A nanobody against a polymerase beta nucleotidyltransferase domain-containing protein

The surface covered by this nanobody was mostly helical, with hydrophobic side chains lying among charged ones. It belonged to a polymerase beta nucleotidyltransferase domain-containing protein from Bacteroidota. All structures and effects on binding were computed rather than measured.

Target sequence: MKYGYPKDKSLKSLFLQVKIKAMLHNDIQKFLPDIKILLMRHKIKEAYVFGSAITRDFTDTSDIDLIVNLQDNIDPVEAGGHLWDLQEELEDLFKRHIDLITERSLKNPYFIEEINRTKVRIYG

Starting nanobody: QVQLVESGGGLVQPRGSLRLSCAASGFTLSDAITSWYRQAPGKEREMVSTIMISGDRTNYSDSVKGRFTISRDNAKNTVYLHMNSLKPEDTAVYYCNAATLGVDPWGQGTQVTVSS

Co-folded model of the target and the binder:
């Protein structure tokens, strides 16, 4: 007799999301209070971690991949300044490169779907 | 009544030392990113040093690296700026800012004057 898989896709998806959150690297979890304040100061409405930082492949030299979405109706020049400053501040916090992107900048639907399947919400 | 009160400023000779204090009330500095800024006459306010919530992450402007040290005493709910090897160009009003999820208070400032 083979083991059965969960048949309720809602419960399986929730279980996977909880499992992914439990795998968020300790270095990121340690700084989560700092990250939230930096995000709020730069008018971010929601943020996520994705990529190697939510996998067992994450190392001390790995980049940290973040998706951030700014609050609505921010002037584009102001938005650019916030993203620039936020990237610098996060790189200083983690002492490593931060890949900071916005959902608005993503265009490939397949890539968007993969990120949405695996990303971990950290703010918003 | 969230408040930050800076103290410890004054007149000091070049190569002297001062310790600035930023005491918080109404909130806890261990839940805040706390920064010292300074503003000299006719200049823009500039960041001097920051201590993160984690406490083991600190940042300094290039002009003060190696001379200034930021620290936090959670029991006293106070952040310090230890200033050594002071120069005339360190003359400014020094401000403390604490950023939390709820509020971002600033202190009123404390004057540091370095003269011969």
């Amino acid at each position: 007799m083979k083991y059965g898989y969960p048949k309720d896709k809602s419960l399986k998806s929730l279980f996977l999301q909880v499992k992914i959150k439990a795998m968020l690297h300790n270095d990121i979890q340690k700084f989560l209070p700092d990250i939230k304040i930096l995000l709020m100061r730069h008018k971010i409405k929601e943020a996520y971690v994705f990529g190697s930082a939510i996998t067992r492949d994450f190392t001390d030299t790995s980049d940290i991949d973040l998706i951030v979405n700014l609050q609505d109706n921010i002037d584009p020049v102001e938005a650019g300044g916030h993203l620039w400053d936020l990237q610098e501040e996060l790189e200083d916090l983690f002492k490593r490169h931060i890949d900071l992107i916005t959902e608005r900048s993503l265009k490939n639907p397949y890539f968007i779907e993969e990120i949405n399947r695996t990303k971990v919400r950290i703010y918003g | 009544q969230v408040q930050l009160v800076e103290s410890g400023g004054g007149l000091v000779q070049p190569r002297g030392s001062l310790r600035l204090s930023c005491a918080a009330s109404g909130f806890t500095l261990s839940d805040a990113i706390t920064s010292w800024y300074r503003q000299a006459p006719g200049k823009e306010r500039e960041m001097v040093s920051t201590i993160m919530i984690s406490g083991d992450r600190t940042n300094y402007s290039d002009s003060v690296k190696g001379r200034f040290t930021i620290s936090r005493d959670n029991a006293k709910n106070t952040v310090y700026l230890h200033m050594n090897s002071l120069k005339p160009e360190d003359t400014a009003v020094y401000y403390c800012n604490a950023a939390t999820l709820g509020v971002d208070p600033w202190g009123q400032g404390t004057q540091v004057t370095v003269s011969s």

Numbering runs sequentially along each chain, without an antibody scheme. In the starting model, the binder's CDR2 loop lay across target residues Lys30, Phe31, Pro33, Asp34, Ile37, Leu93 and Lys95. CDR1 met Asp34, Ile37 and Leu38, while CDR3 reached Lys36, Ile37, Met40 and Arg41. Each round tested one swap in the parent sequence, meaning the best design up to that point.

1. The first swap put valine in place of Ile53, a CDR2 residue that rested against the target's Pro33, Asp34 and Ile37 and made a backbone hydrogen bond to Asp34. Carrying valine, the binder was predicted to attach more firmly, and this became the parent sequence. Val53 gave up Ile37 but kept the rest, and binder Arg57 no longer sat near the like charge of target Lys30. Valine retains isoleucine's branch at the beta carbon with one carbon fewer, which may have let the loop settle more comfortably.

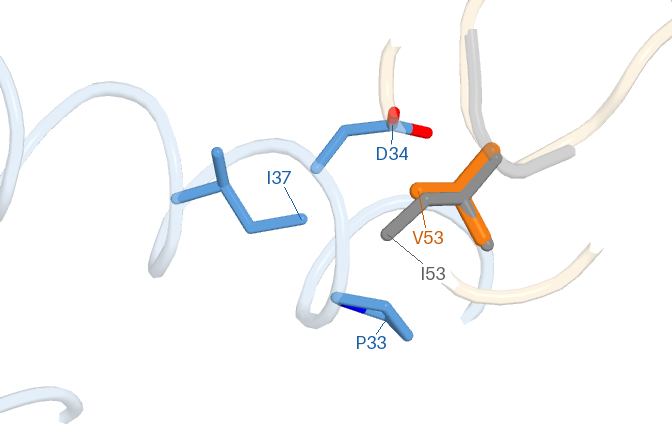
Valine (orange) in place of Ile53 (gray), with target Pro33, Asp34 and Ile37 in blue. These views use one predicted model apiece and draw its polar contacts as dashes; the description keeps to bonds found in a majority of the models.

2. In CDR1, leucine went in place of Ile33, which now touched the target's Ile37 and Leu38. The binder with leucine was a weaker predicted hit than the parent sequence. Leu33 kept those neighbours, and binder Asn97 and Asp104 gained polar links to target Arg41, but binder Ser54 lost its hold on Phe31 and Asp34. Moving the branch point may have tipped the nanobody toward CDR3 at the expense of CDR2.

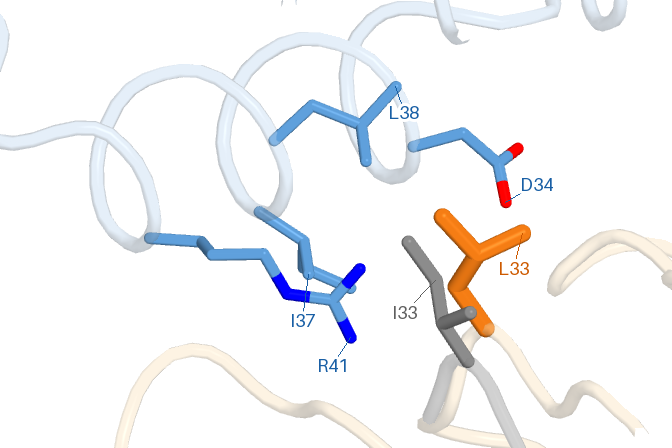
Leucine in place of Ile33, with target Asp34, Ile37, Leu38 and Arg41.

3. Next came tryptophan in place of Arg57, a CDR2 residue that lay against target Phe31 and Lys95 and hydrogen-bonded to the backbone of Leu93. The variant was dropped, being predicted to bind worse. Trp57 still met Phe31 and Lys95 but lost Leu93, and binder Asp56 lost its salt bridge to target Lys30. Gains at binder Ile33 and Ser54 apparently did not compensate. A rigid ring probably could not copy arginine's flexible reach toward the backbone.

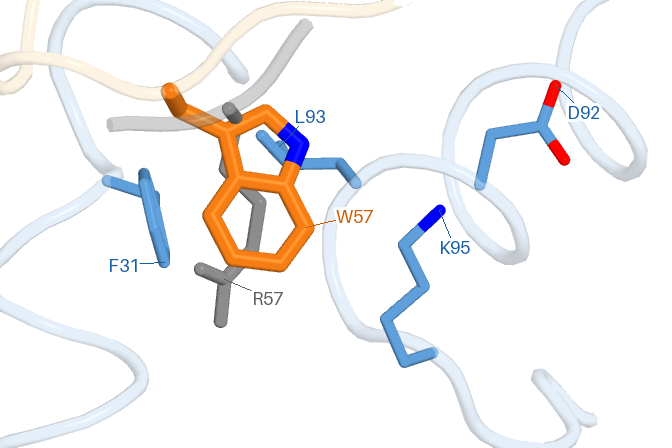
Tryptophan in place of Arg57, with target Phe31, Asp92, Leu93 and Lys95.

4. Alanine was tried in place of Asp31, a CDR1 residue that only grazed target Ile37. The computed call was no difference, and the parent sequence stayed. Ala31 was just as peripheral, although binder Arg57 again approached target Lys30. The acidic group seemed to contribute little.

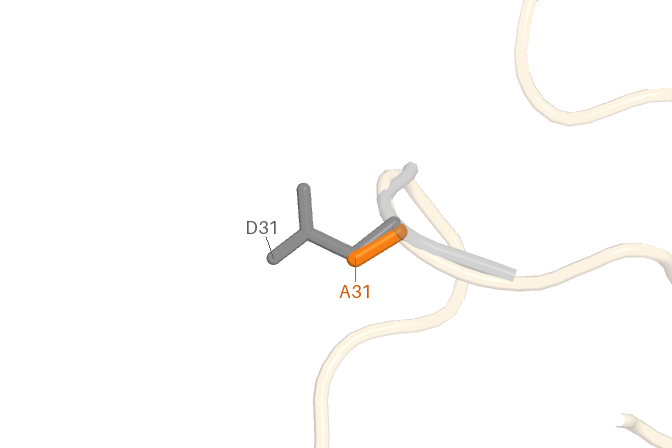
Alanine in place of Asp31, with no target residue near enough to draw.

5. The same position then received glutamate in place of Asp31, lengthening the side chain that brushed target Ile37. For this binder, the swap was predicted to be neutral, and it was not kept. The contacts did not change. Together with alanine, this suggested a tolerant position at the rim of the interface.

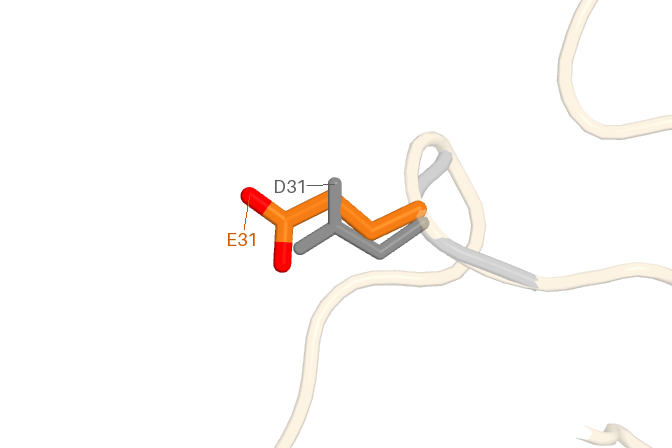
Glutamate in place of Asp31, with no target residue near enough to draw.

6. This round put leucine in place of Val53, which sat against target Pro33 and Asp34 with its backbone bonded to the latter. Following the swap, predicted binding was greatly reduced. The complex could not be modelled reliably, leaving no new contacts to read. Leucine is the same size as the original isoleucine, so shape was a likelier cause than bulk.

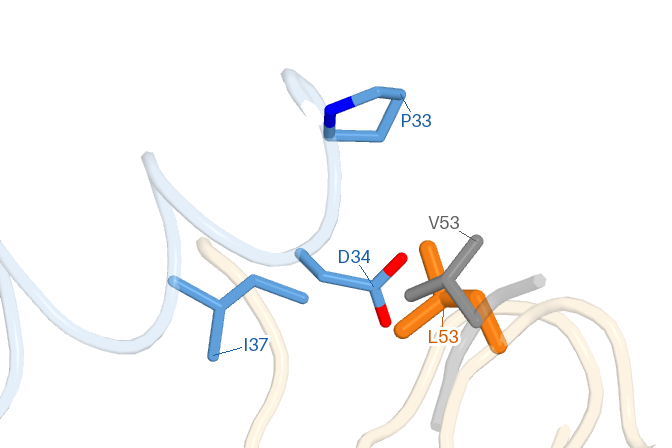
Leucine in place of Val53, with target Pro33, Asp34 and Ile37.

7. Arginine in place of Val53 brought a positive charge to the position beside target Pro33 and Asp34. Carrying it, the binder was expected to attach far less firmly. No dependable binding arrangement emerged. A nearby aspartate can make arginine look attractive, but a long, flexible chain probably could not substitute for valine's compact fit.

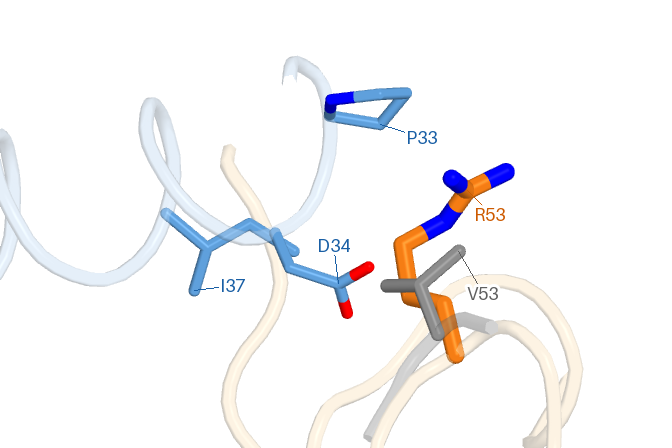
Arginine in place of Val53, with target Pro33, Asp34 and Ile37.

8. Aspartate went in place of Ile33, the CDR1 contact with target Ile37 and Leu38. This binder was a far weaker predicted hit than the parent sequence, and its position on the target was uncertain. Burying a carboxylate against hydrocarbon strips away its water without supplying a polar partner, which plausibly accounted for the loss.

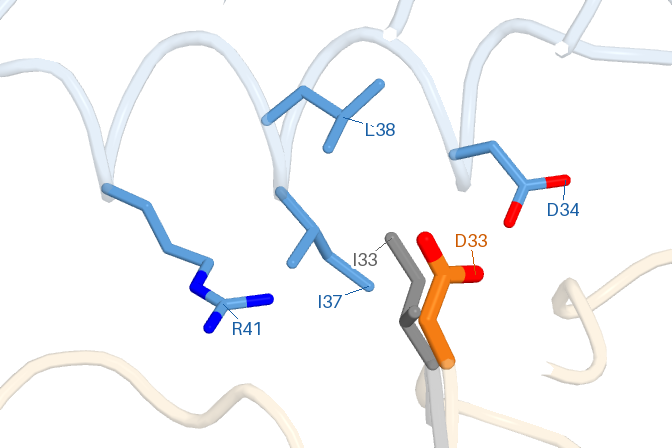
Aspartate in place of Ile33, laid onto the parent's pose, with target Asp34, Ile37, Leu38 and Arg41.

9. In CDR3, isoleucine was put in place of Leu101, which leaned on the target's Lys36, Ile37 and Met40. The variant was dropped, with worse predicted binding. Ile101 touched the same residues, so the contacts did not explain the difference. Its earlier branch may simply have matched the helix surface less well.

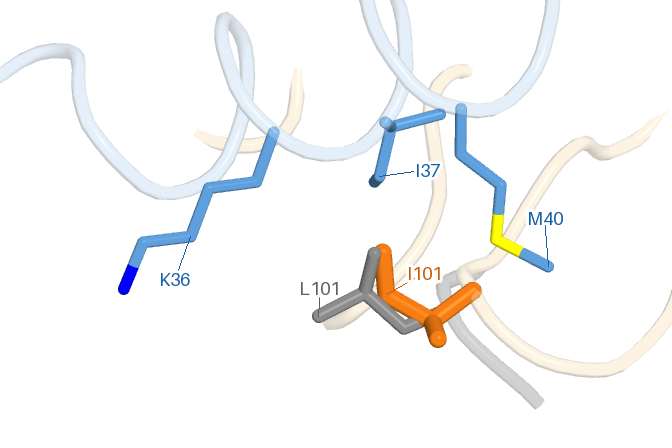
Isoleucine in place of Leu101, with target Lys36, Ile37 and Met40.

10. Alanine in place of Val53 shortened the side chain facing target Pro33 and Asp34. The computed call was far worse. Ala53 preserved the backbone hydrogen bond to Asp34 but no longer nestled against either residue. New contacts appeared elsewhere, from binder Ile33, Asp56 and Asn59 to target Asp34, Lys30 and Lys95 respectively. Neither these nor the backbone bond seemed able to replace the branched side chain.

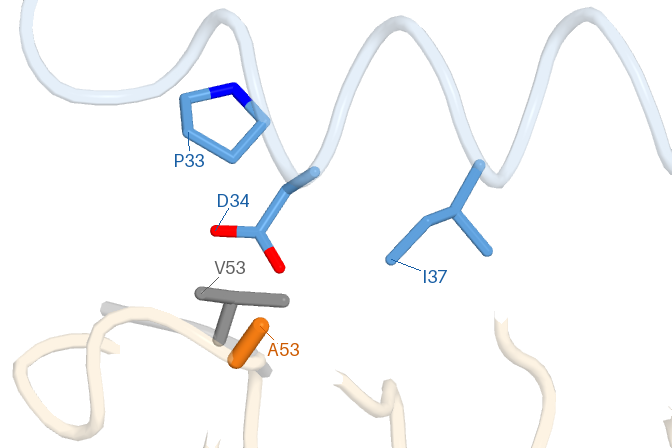
Alanine in place of Val53, with target Pro33, Asp34 and Ile37.

11. Phenylalanine was tried in place of Ala99, a small CDR3 residue touching target Arg41. For this binder, the swap hindered predicted binding. The ring kept Arg41 and also reached Ile37 and Met40, so the contacts alone gave no reason for the decline. It may have crowded a stretch of helix already covered by binder Leu101.

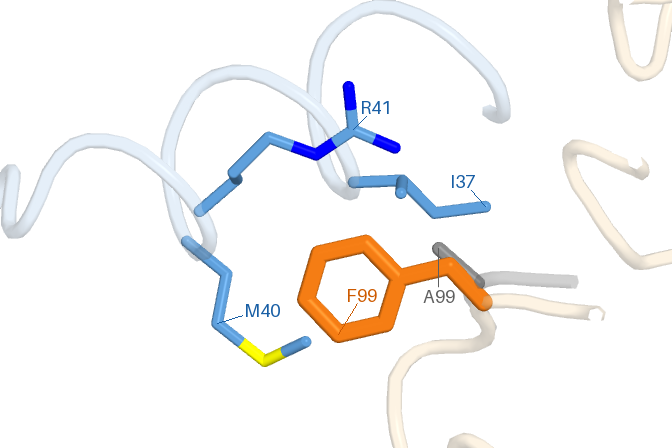
Phenylalanine in place of Ala99, with target Ile37, Met40 and Arg41.

12. Glycine in place of Val53 removed the side chain that met target Pro33 and Asp34. Following this swap, modelled binding fell sharply, and the nanobody had no trustworthy placement. As with alanine, lost packing was a likely cause, perhaps compounded by the freedom glycine gives a loop.

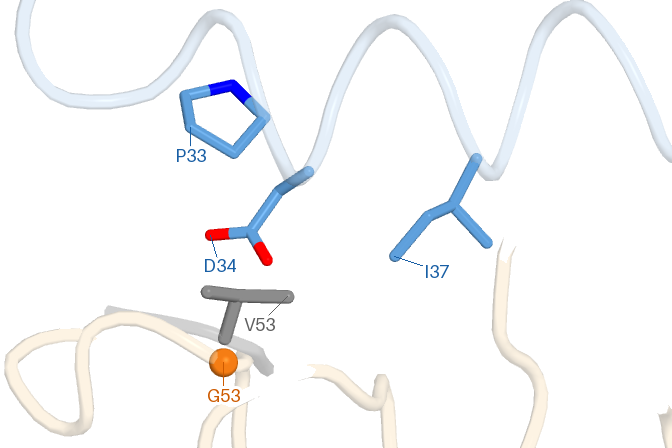
Glycine in place of Val53, with target Pro33, Asp34 and Ile37.

13. Phenylalanine went in place of Leu101, the CDR3 contact with target Lys36, Ile37 and Met40. Carrying the ring, the binder was predicted to attach much less firmly. Phe101 kept Met40 but left Lys36 and Ile37 for target Tyr123, while binder Asp104 gained a salt bridge to Arg41. The larger, flatter side chain apparently could not occupy leucine's seat on the helix.

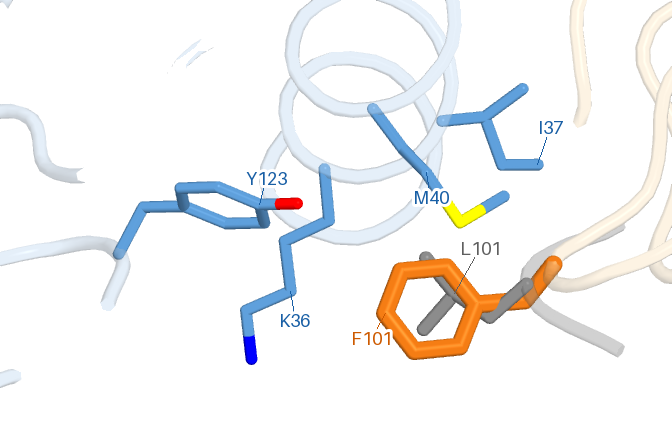
Phenylalanine in place of Leu101, with target Lys36, Ile37, Met40 and Tyr123.

14. Asparagine in place of Ile33 set a neutral amide where the binder met target Ile37 and Leu38. The result was a much weaker predicted hit than the parent sequence, with no reliable structure for the complex. Since uncharged asparagine fared badly too, aspartate's charge was probably not the whole problem; both lacked isoleucine's hydrophobic surface.

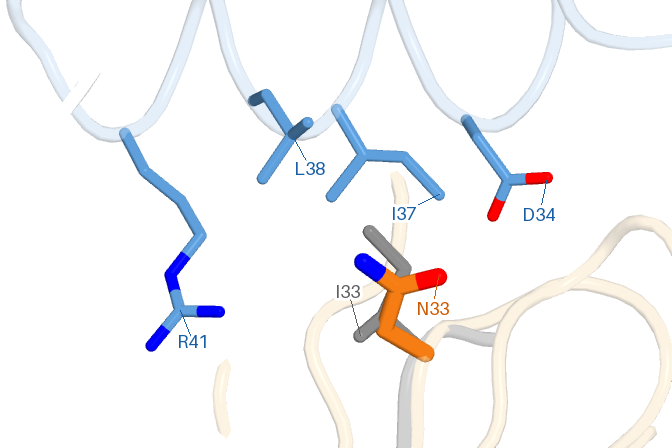
Asparagine in place of Ile33, laid onto the parent's pose, with target Asp34, Ile37, Leu38 and Arg41.

15. Valine in place of Ile33 took one carbon from the side chain resting on target Ile37 and Leu38. The variant was dropped, as it was predicted to bind far worse. Its contacts could not be assigned with confidence. Leucine had cost less here, suggesting that reach mattered as well as hydrophobicity. The very trimming that helped at position 53 did not transfer.

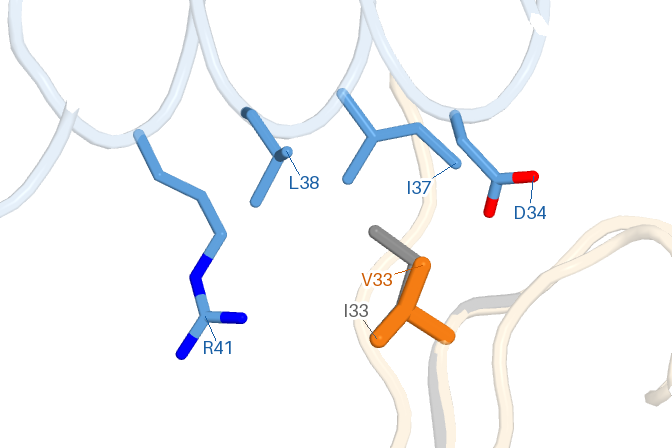
Valine in place of Ile33, laid onto the parent's pose, with target Asp34, Ile37, Leu38 and Arg41.

16. Lysine was put in place of Val53, next to target Pro33 and Asp34. The computed call was far worse, and the model found no convincing way to seat the binder. As with arginine, any attraction to Asp34 seemed too little to repay the loss of a compact, beta-branched residue.

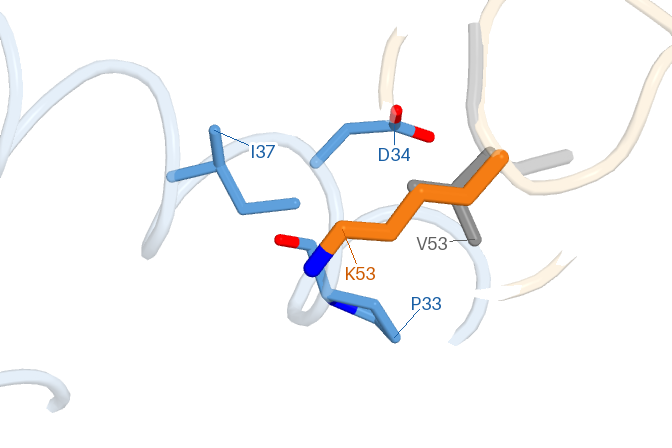
Lysine in place of Val53, laid onto the parent's pose, with target Pro33, Asp34 and Ile37.

17. In CDR3, glutamine went in place of Asn97, which made only glancing contact with target Arg41. For this binder, the longer amide was predicted to hinder binding. Gln97 still only skimmed Arg41, and the contacts offered no explanation.

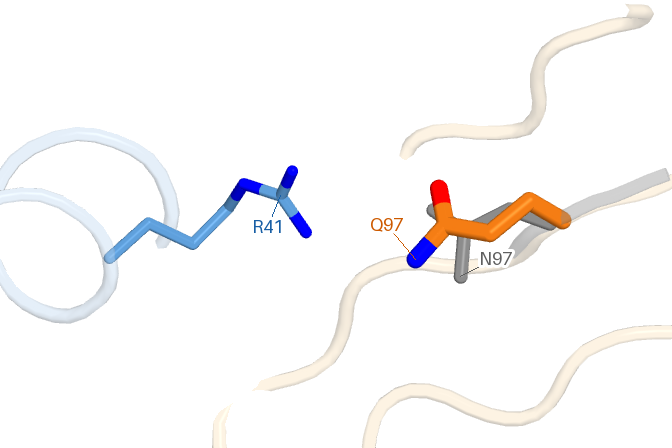
Glutamine in place of Asn97, with target Arg41.

18. Glutamate was tried in place of Gly55, a CDR2 residue with no consistent contact with the target. Following the swap, predicted binding was enhanced, and this became the parent sequence. Glu55 lay against target Lys30 and Phe31. Binder Ser54 gained hydrogen bonds to Asp34 and the Lys30 backbone, and binder Ile33 regained Asp34. In exchange, binder Met52 left Asp34, Val53 left Pro33, and Asp56 lost its salt bridge to Lys30. Glu55 showed no salt bridge itself, so the benefit may have come from added packing and a reseated loop.

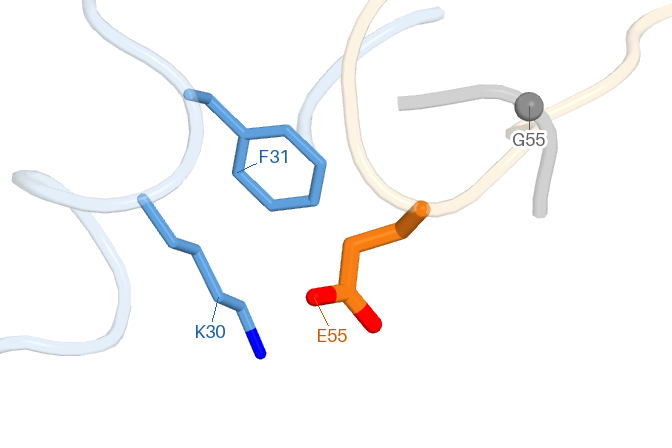
Glutamate in place of Gly55, with the old binder laid onto the new pose beside target Lys30 and Phe31.

19. On the new parent sequence, phenylalanine again went in place of Leu101, which still touched target Lys36, Ile37 and Met40. Carrying it, the binder was expected to attach less firmly. Phe101 held Lys36 and Met40 and reached Tyr123, while binder Glu55 lost Phe31 and formed a salt bridge with Lys30. Target Ile37 was lost in both phenylalanine rounds at this position, suggesting that leucine's fit against it mattered.

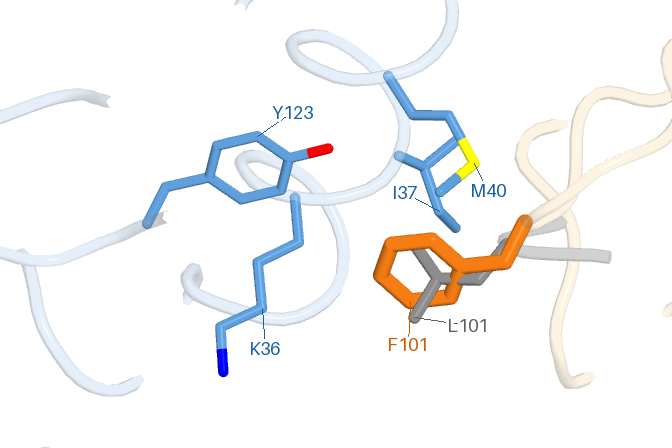
Phenylalanine in place of Leu101, with target Lys36, Ile37, Met40 and Tyr123.

The best design was that of round 18, with valine in place of Ile53 and glutamate in place of Gly55. It was predicted to bind far better than the starting nanobody, although confidence in its modelled interface was moderate.

Final nanobody: QVQLVESGGGLVQPRGSLRLSCAASGFTLSDAITSWYRQAPGKEREMVSTIMVSEDRTNYSDSVKGRFTISRDNAKNTVYLHMNSLKPEDTAVYYCNAATLGVDPWGQGTQVTVSS

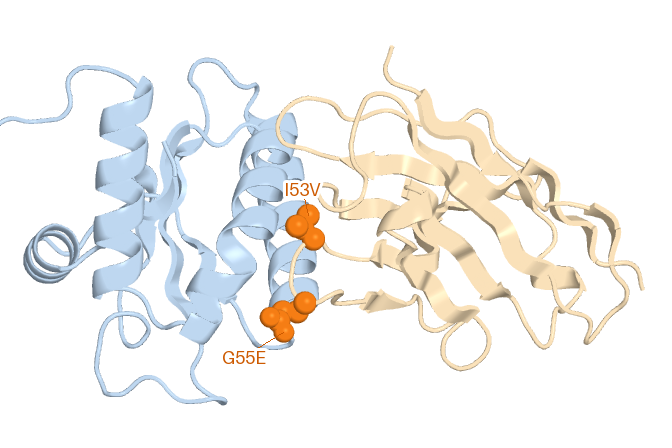
The final complex, with the target pale blue, the binder pale orange, and the changed side chains Val53 and Glu55 as orange spheres.

The predictions favored closely fitted aliphatic side chains at three binder positions. Position 33 did best with isoleucine against target Ile37 and Leu38. Position 53 called for a beta-branched residue, preferably valine, with its backbone bonded to target Asp34. Position 101 preferred leucine across target Lys36, Ile37 and Met40.

Around these, the predictions favored glutamate over glycine at 55, beside target Lys30 and Phe31, arginine over tryptophan at 57, reaching the Leu93 backbone, and asparagine over glutamine at 97, near Arg41. The final model also linked binder Ser54 to target Lys30 and Asp34, binder Thr58 and Asn59 to Lys95, and binder Asp104 to Arg41, though no swap tested those positions. Position 31 tolerated both replacements tried.

The changes to avoid, by these predictions, were polar, shorter or differently branched residues at 33; tiny or positively charged residues, or leucine, at 53; isoleucine at 101; and phenylalanine at 99 or 101. On this surface, the shape of a side chain appeared to count for more than how many neighbours it touched.